# A nanobody against a UspA-family universal stress protein

The surface this nanobody covers is formed mainly by two helical stretches and an adjoining loop, where small and hydrophobic side chains lie among charged ones. It belongs to a universal stress protein of the UspA family from Burkholderiaceae.

Target sequence: MTAIVLAMDGSTYSRHAATWLASTTCLAQPLIVHVVHVSPILGRTGFSAVDFETENREEARVVFESARGLLEGRVSELHEHWLRGNASEEILRFATENAVDLIIVGAKGIGALRSSIIGSVVSKIAAQSTVPALIVNPNDQEG

Starting binder: EVQLVESGGGVVQPGGSLRLSCVASRIDFSTKFMAWYRQTPGNQRDWLATITPDGSPSYADSVKGRFTVSRDNAKNTVYLQMNSLRPEDTALYYCRDLLYDYWGQGTLVTVSS

Co-folded model of the target and the binder:
Amino acid sequence: MTAIVLAMDGSTYSRHAATWLASTTCLAQPLIVHVVHVSPILGRTGFSAVDFETENREEARVVFESARGLLEGRVSELHEHWLRGNASEEILRFATENAVDLIIVGAKGIGALRSSIIGSVVSKIAAQSTVPALIVNPNDQEG
Amino acid sequence: EVQLVESGGGVVQPGGSLRLSCVASRIDFSTKFMAWYRQTPGNQRDWLATITPDGSPSYADSVKGRFTVSRDNAKNTVYLQMNSLRPEDTALYYCRDLLYDYWGQGTLVTVSS
């Protein structure tokens, strides 16, 4: 049995991580997968709290729908967890509290497409995790 | 540049069958997870089925046993065989490259008497 946290955002990188998990034969069965999506907490911005929560809820729904498309029927259990807070902190706390065997993350996140914030999530997990972490890099398929 | 083109939609009676096709171009099709989704007006797209590069299918509970996904890598085509169609299957049906989030334009399926 392998209990897994799969950290996902809306990025291609996190979907690559899910495809690896969907196809892998190197983990001990059964696979218990916790898909974790972390939304930021509203700071002082120009957005209303209602609009911020609505947008975050829609993003989470899309992330979990993608995870379901990739993993449903391919793992023994698939659980979805929408968390709020700092991404690396919430992922690490969840992994420890649920005594998972493995954290799986994509190399970058949605922010990495135009910012460096998601690179810091992977860096902090790599530096601070007491649970083994697997970082999945995309296979470059664009011509 | 990437194109996914669905076809095979139409009007059928309840209990009928249709076969949808999705032809992909300008992608390395044989390496892709391909999926089918559907959308009714005013609603989000619902996942129906996924097929891995090597042909392993998975299905949403709502269509399991009635729909079959398959692929022909030589033709860059993914198929959705839909049997025992019901009025609630009326929707716009899309194929999708799950990894890179490319979508087709959709093909309309109408199930009515």

All structures and effects on binding here are computed, so they are plausible guesses rather than measurements. Residues are numbered sequentially along each chain, not by an antibody convention. Each variant is made from the running best, which at first is the starting binder.

## CDR2 and its neighbouring loops

The binder's Thr50, in CDR2, hydrogen-bonds to the backbone of target Gly69. Its Arg96, in CDR3, bonds to target Ser66 and lies near the like-charged Arg15. Does changing threonine 50 to tyrosine and arginine 96 to threonine damage binding?

It does; predicted binding suffers badly. The variant has no reliable placement on the target. Tyrosine may crowd the helix and threonine may fall short of Ser66, but the two effects cannot be separated.

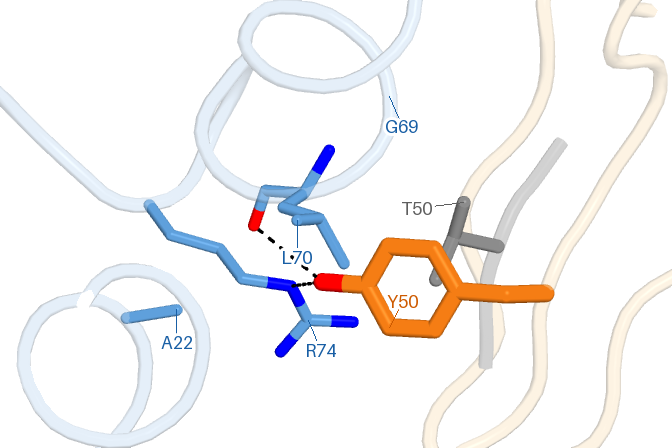
Threonine 50 to tyrosine, with the old side chain gray, the new one orange, and target Ala22, Gly69, Leu70 and Arg74 blue. The close-ups each come from a single predicted structure, whose polar contacts are dashed; the discussion ignores those that don't recur across predictions.

Thr31 in CDR1 has no steady partner, while Ser58 in CDR2 hydrogen-bonds to target Arg74. Would threonine 31 to leucine with serine 58 to glycine strengthen, weaken or preserve binding?

It weakens it greatly, by this estimate, and the binding position becomes uncertain. Glycine removes the bonding hydroxyl and may loosen the backbone, though the leucine could also contribute.

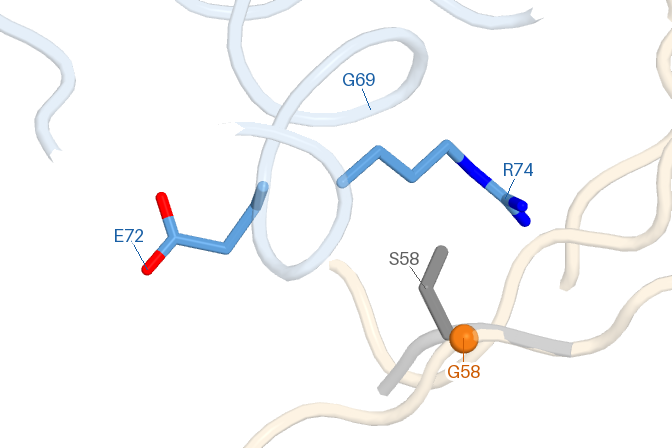
Serine 58 to glycine, near target Gly69, Glu72 and Arg74.

The binder's Thr50 bonds to target Gly69, and Asp101 in CDR3 only grazes target Arg15. If the budget covers only improvements, does threonine 50 to serine with aspartate 101 to proline qualify?

It doesn't; predicted binding falls steeply, and no dependable arrangement emerges. Serine retains a hydroxyl, so the cause may be the missing methyl group, proline's constraint on CDR3, or both.

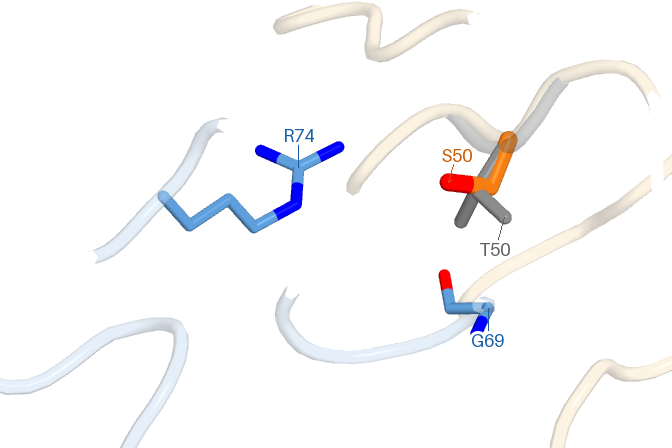
Threonine 50 to serine, overlaid on the earlier design's pose beside target Gly69 and Arg74.

Thr52 in CDR2 just brushes target Arg74. Does threonine 52 to tyrosine reduce the binder's hold?

No, the modelled hold becomes firmer, and this variant becomes the running best. Tyr52 rests against target Leu70 and Arg74 and hydrogen-bonds to the Leu70 backbone, probably filling space that threonine cannot reach. The binder's Asp54 gains a salt bridge with Arg74, and its Trp47 meets target Arg68, although its Ser56 and Ser58 each give up a hydrogen bond to Arg74.

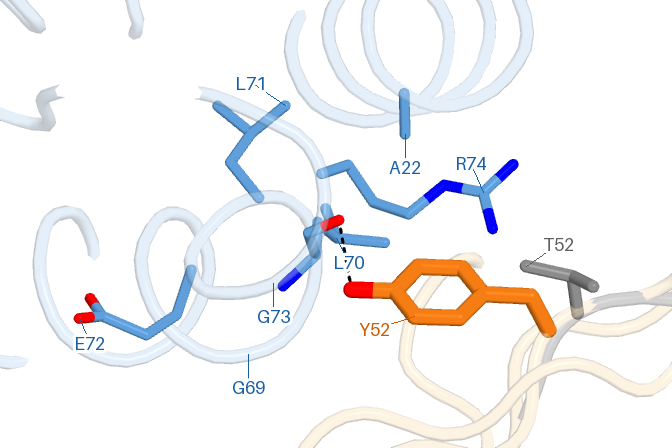
Threonine 52 to tyrosine, with target Ala22 and the stretch from Gly69 to Arg74.

## CDR1 and the contacts on either side

Lys32 in CDR1 scarcely reaches target Glu142. Leu99 in CDR3 lies against target Arg15 and His16, with a backbone hydrogen bond to Arg15. Do lysine 32 to arginine and leucine 99 to valine reduce affinity?

No, they raise predicted affinity greatly, and both are carried forward. Arg32 forms a salt bridge with Glu142 in the target's acidic tail. Val99 keeps the backbone bond and the His16 contact but no longer presses against Arg15, and the binder's Tyr100 settles against His16. Better charge pairing and less crowding are both plausible reasons.

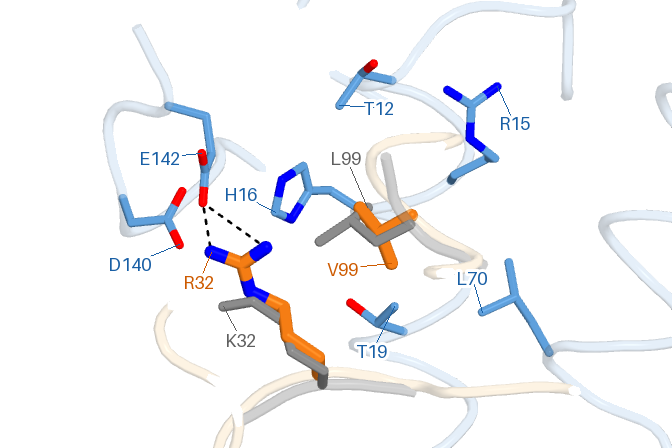
Lysine 32 to arginine and leucine 99 to valine, with target Arg15, His16, Asp140 and Glu142.

The binder's Thr31 still lacks a steady partner, and its Asp54 pairs with target Arg74. Is binding enhanced by threonine 31 to serine with aspartate 54 to glutamate?

No, it is predicted to be essentially unaltered, so the running best stays. Glu54 keeps the salt bridge and Ser31 remains unengaged, while the binder's Tyr100 stops leaning on target His16. Both changes conserve side-chain chemistry, which probably explains the even result.

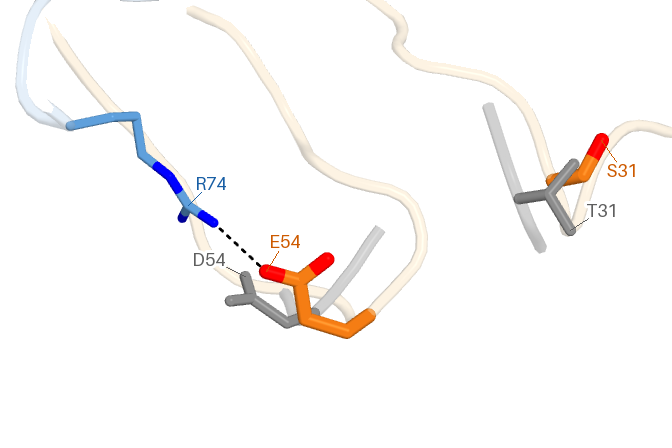
Aspartate 54 to glutamate and threonine 31 to serine, with target Arg74.

## The aromatic side chains facing the helices

Phe33 in CDR1 sits against target Thr19, Ala22 and Leu70, spanning both helices, and Tyr59 in CDR2 skims target Glu72. Do phenylalanine 33 to isoleucine and tyrosine 59 to leucine damage binding?

They do; computed binding suffers. Ile33 loses Ala22, and Leu59 has no lasting contact. The salt bridges from the binder's Arg32 and Asp54 disappear, and its Tyr52 no longer rests on Leu70, though its Ser56 regains a backbone bond to target Arg74. Isoleucine may cover this patch less well than a flat ring, but either change could be responsible.

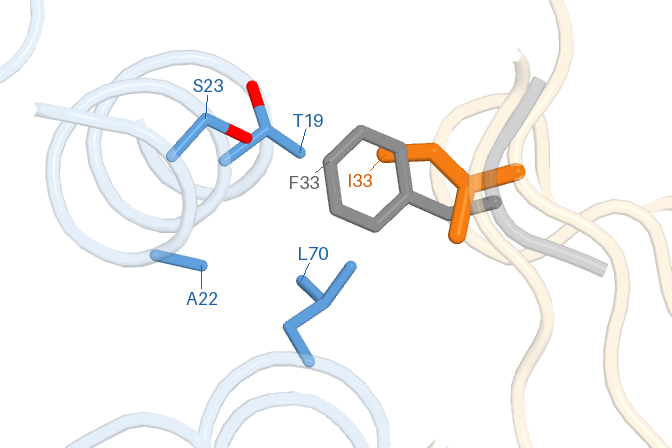
Phenylalanine 33 to isoleucine, facing target Thr19, Ala22, Ser23 and Leu70.

In the running best, Phe33 still covers target Thr19, Ala22 and Leu70. What is the best estimate for phenylalanine 33 to serine alone: stronger, weaker or preserved binding?

Weaker, by this estimate. Ser33 makes only glancing contact with Thr19 and Leu70. The binder's Arg32 moves from target Glu142 to Asp140 and Gln141, its Tyr37 bonds to target Glu65, and its Trp47 leaves target Arg68. The new polar contacts apparently cannot replace the ring's hydrophobic cover.

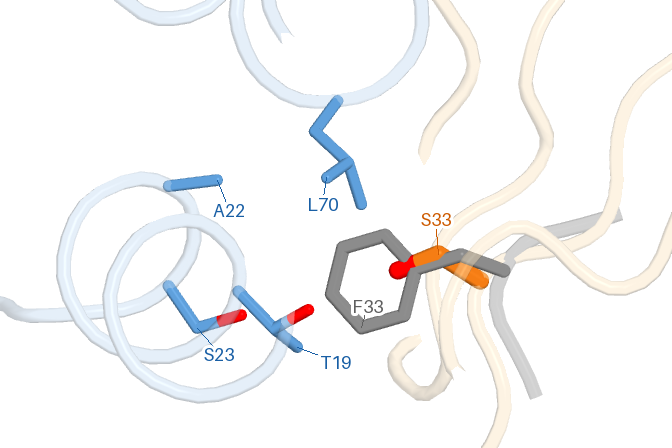
Phenylalanine 33 to serine, facing target Thr19, Ala22, Ser23 and Leu70.

The binder's Tyr52 lies on target Leu70 and Arg74 and bonds to the Leu70 backbone, while its Asp101 grazes target Arg15. Does tyrosine 52 to phenylalanine with aspartate 101 to tyrosine earn a place in a budget reserved for improvements?

It doesn't; predicted binding goes down. Phe52 keeps the ring contacts without the hydrogen bond, and Tyr101 leans on Arg15. The binder's Arg96 is no longer near Arg15 but loses its bond to target Ser66, and its Tyr100 stops resting on target His16. The missing hydroxyl or a disturbed CDR3 could account for the decline.

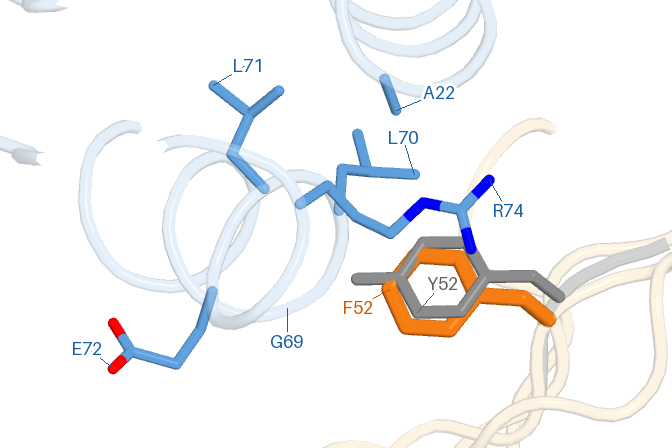
Tyrosine 52 to phenylalanine, near target Ala22, Leu70 and Arg74.

The binder's Tyr52 therefore remains against target Leu70 and Arg74. Does tyrosine 52 to lysine loosen the hold on the target?

Yes, the expected hold is much reduced, and the binder cannot be placed with confidence. A likely reason is that lysine brings a positive charge next to Arg74, which threonine, tyrosine and phenylalanine do not.

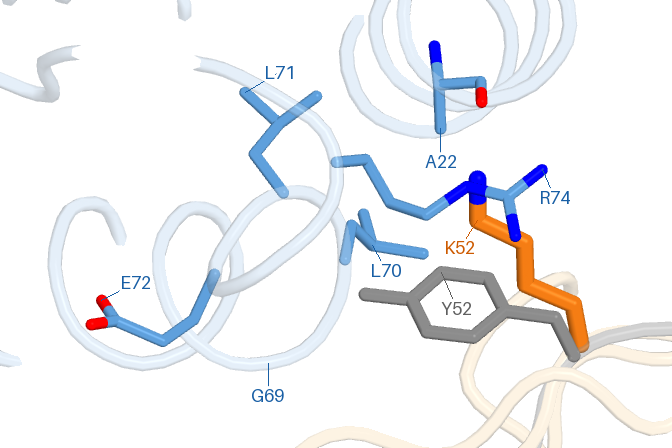
Tyrosine 52 to lysine, overlaid on the earlier design's pose near target Ala22, Leu70 and Arg74.

Tyr100 in CDR3 nestles among target Thr12, His16 and Glu142 and hydrogen-bonds to His16 and Asp140. The binder's Phe33 covers target Thr19, Ala22 and Leu70. Do phenylalanine 33 to tyrosine and tyrosine 100 to arginine reduce affinity?

Yes, predicted affinity drops sharply. Arg100 only skims its surroundings and Tyr33 loses Ala22. The binder's Val99 gains a backbone bond to Thr12, while its Trp47 leaves target Arg68. Despite the acidic tail nearby, arginine may be a poor substitute for a ring, especially close to target Arg15, though Tyr33 may share the blame.

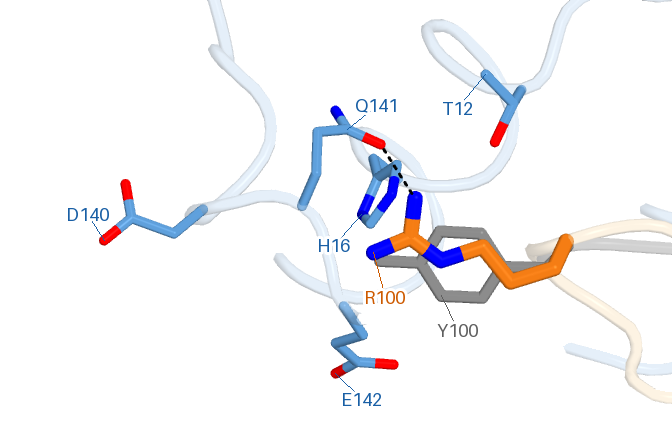
Tyrosine 100 to arginine, among target Thr12, His16, Asp140, Gln141 and Glu142.

In CDR2, Tyr52 engages target Leu70 and Arg74, and the binder's Asp54 forms a salt bridge with that arginine. Is binding enhanced by tyrosine 52 to threonine with aspartate 54 to glutamate?

Yes, predicted binding is enhanced, and this variant becomes the running best. The local contacts do not explain it, since Thr52 hardly reaches Arg74 and Glu54 has no steady partner. The binder shifts, however. Its Thr31 now touches and hydrogen-bonds to target Asp140, and its Arg32 switches its salt bridge from target Glu142 to Asp140. Its Arg96 moves clear of target Arg15, and its Trp47 leaves target Arg68. A better grip on the tail and less repulsion may outweigh what CDR2 gives up.

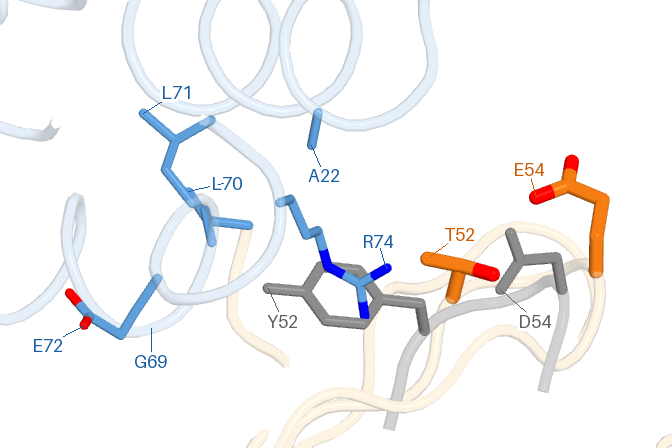
Tyrosine 52 to threonine and aspartate 54 to glutamate, near target Leu70, Glu72 and Arg74.

## CDR3 and the target's acidic tail

The binder's Arg96 now forms a salt bridge with target Glu65 and bonds to Ser66. Its Tyr100 contacts target Thr12, His16, Asp140 and Glu142. Do arginine 96 to asparagine and tyrosine 100 to arginine damage binding?

They do; modelled binding suffers severely, with no trustworthy placement. Asparagine lacks the charge to pair with Glu65, and arginine lacks tyrosine's ring, so two anchors are probably lost together.

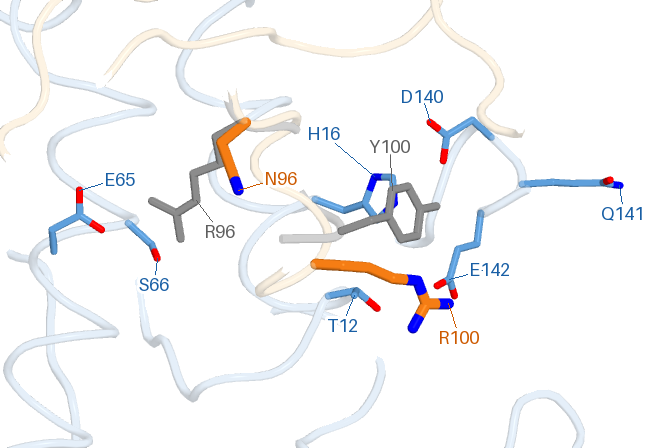
Arginine 96 to asparagine and tyrosine 100 to arginine, overlaid on the earlier design's pose with target His16, Glu65, Ser66 and Asp140.

Pro57 in CDR2 lightly brushes target Arg74. Val99 in CDR3 touches target His16 and bonds through its backbone to target Arg15. Would proline 57 to threonine with valine 99 to leucine strengthen, weaken or preserve binding?

It weakens it greatly, by this estimate. Thr57 remains marginal, and Leu99 adds contact with Arg15. Yet the binder's Thr31 loses target Asp140, and its Arg32 loses a bond to the backbone of target Gln141. The bulkier leucine may tilt the binder away from the tail, or losing proline may loosen CDR2.

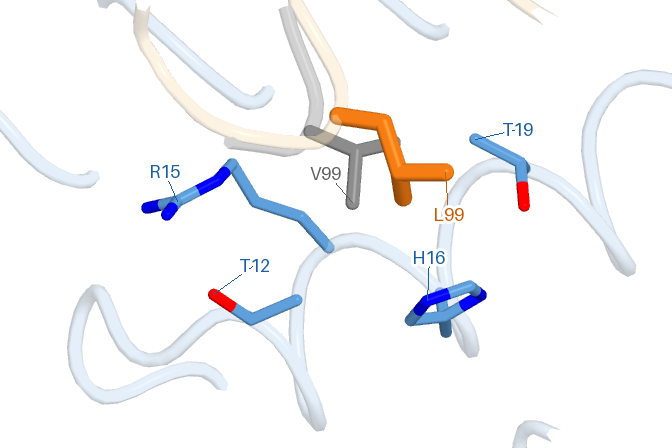
Valine 99 to leucine, beside target Thr12, Arg15, His16 and Thr19.

The binder's Arg32 pairs with target Asp140, bonds to the backbone of Gln141 and Glu142, and lies along Glu142. With funds only for improvements, does arginine 32 to asparagine qualify?

It doesn't; expected binding goes down. Asn32 finds no steady partner, the binder's Thr31 loses Asp140, and its Tyr100 loses Glu142. This single change suggests that the long, positive side chain holds the tail where other binder residues can also reach it.

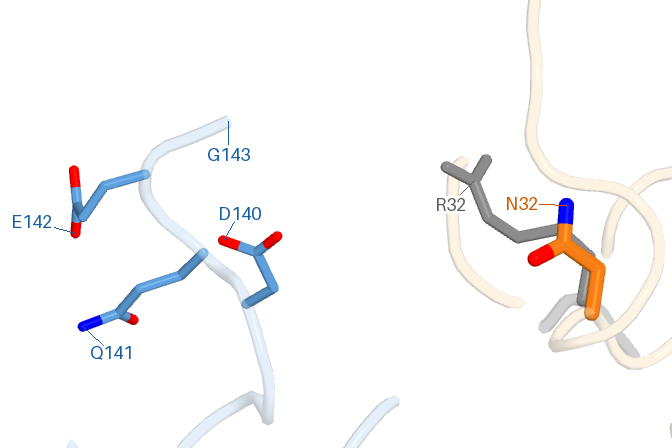
Arginine 32 to asparagine, with target Asp140, Gln141, Glu142 and Gly143.

## The whole interface

The best design overall comes from the variant that restores Thr52 and introduces Glu54. It differs from the start by lysine 32 to arginine, aspartate 54 to glutamate and leucine 99 to valine. It is predicted to bind far better than the starting binder, with a confidently modelled interface.

Final binder: EVQLVESGGGVVQPGGSLRLSCVASRIDFSTRFMAWYRQTPGNQRDWLATITPEGSPSYADSVKGRFTVSRDNAKNTVYLQMNSLRPEDTALYYCRDLVYDYWGQGTLVTVSS

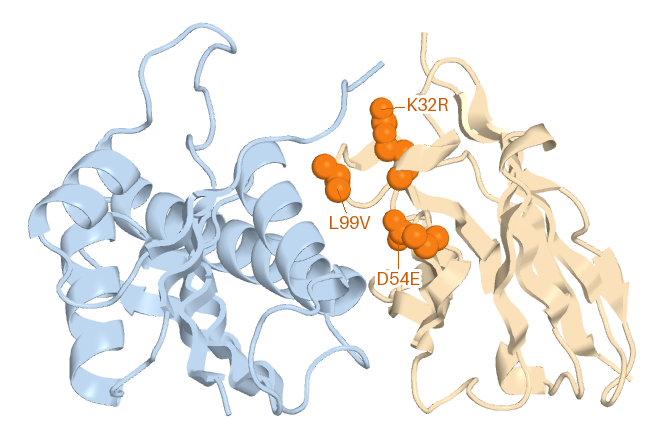
The final complex, with the target pale blue, the binder pale orange and the side chains that differ from the start as orange spheres.

The predictions favor a binder that covers the helices and grips the acidic tail. Single changes give the clearest support to Phe33, a hydrophobic ring over target Thr19, Ala22 and Leu70, and to Arg32, a long positive side chain that joins the binder's Thr31 at target Asp140.

Paired changes suggest, less firmly, what CDR3 needs: arginine at 96 for target Glu65 and Ser66, a compact valine at 99 beside target His16, and tyrosine at 100 between helix and tail. In CDR2, they favor keeping the small hydroxyl side chains Thr50 and Ser58 for target Gly69 and Arg74. Binder position 52 depends on context: tyrosine is preferred in the starting design, but threonine together with Glu54 does better once Arg32 and Val99 are present.

The predictions argue against lysine at binder position 52 and short polar side chains at 32 or 33. With less certainty, they also disfavor arginine at 100, a short neutral residue at 96, and any replacement at 33 that loses contact with target Ala22.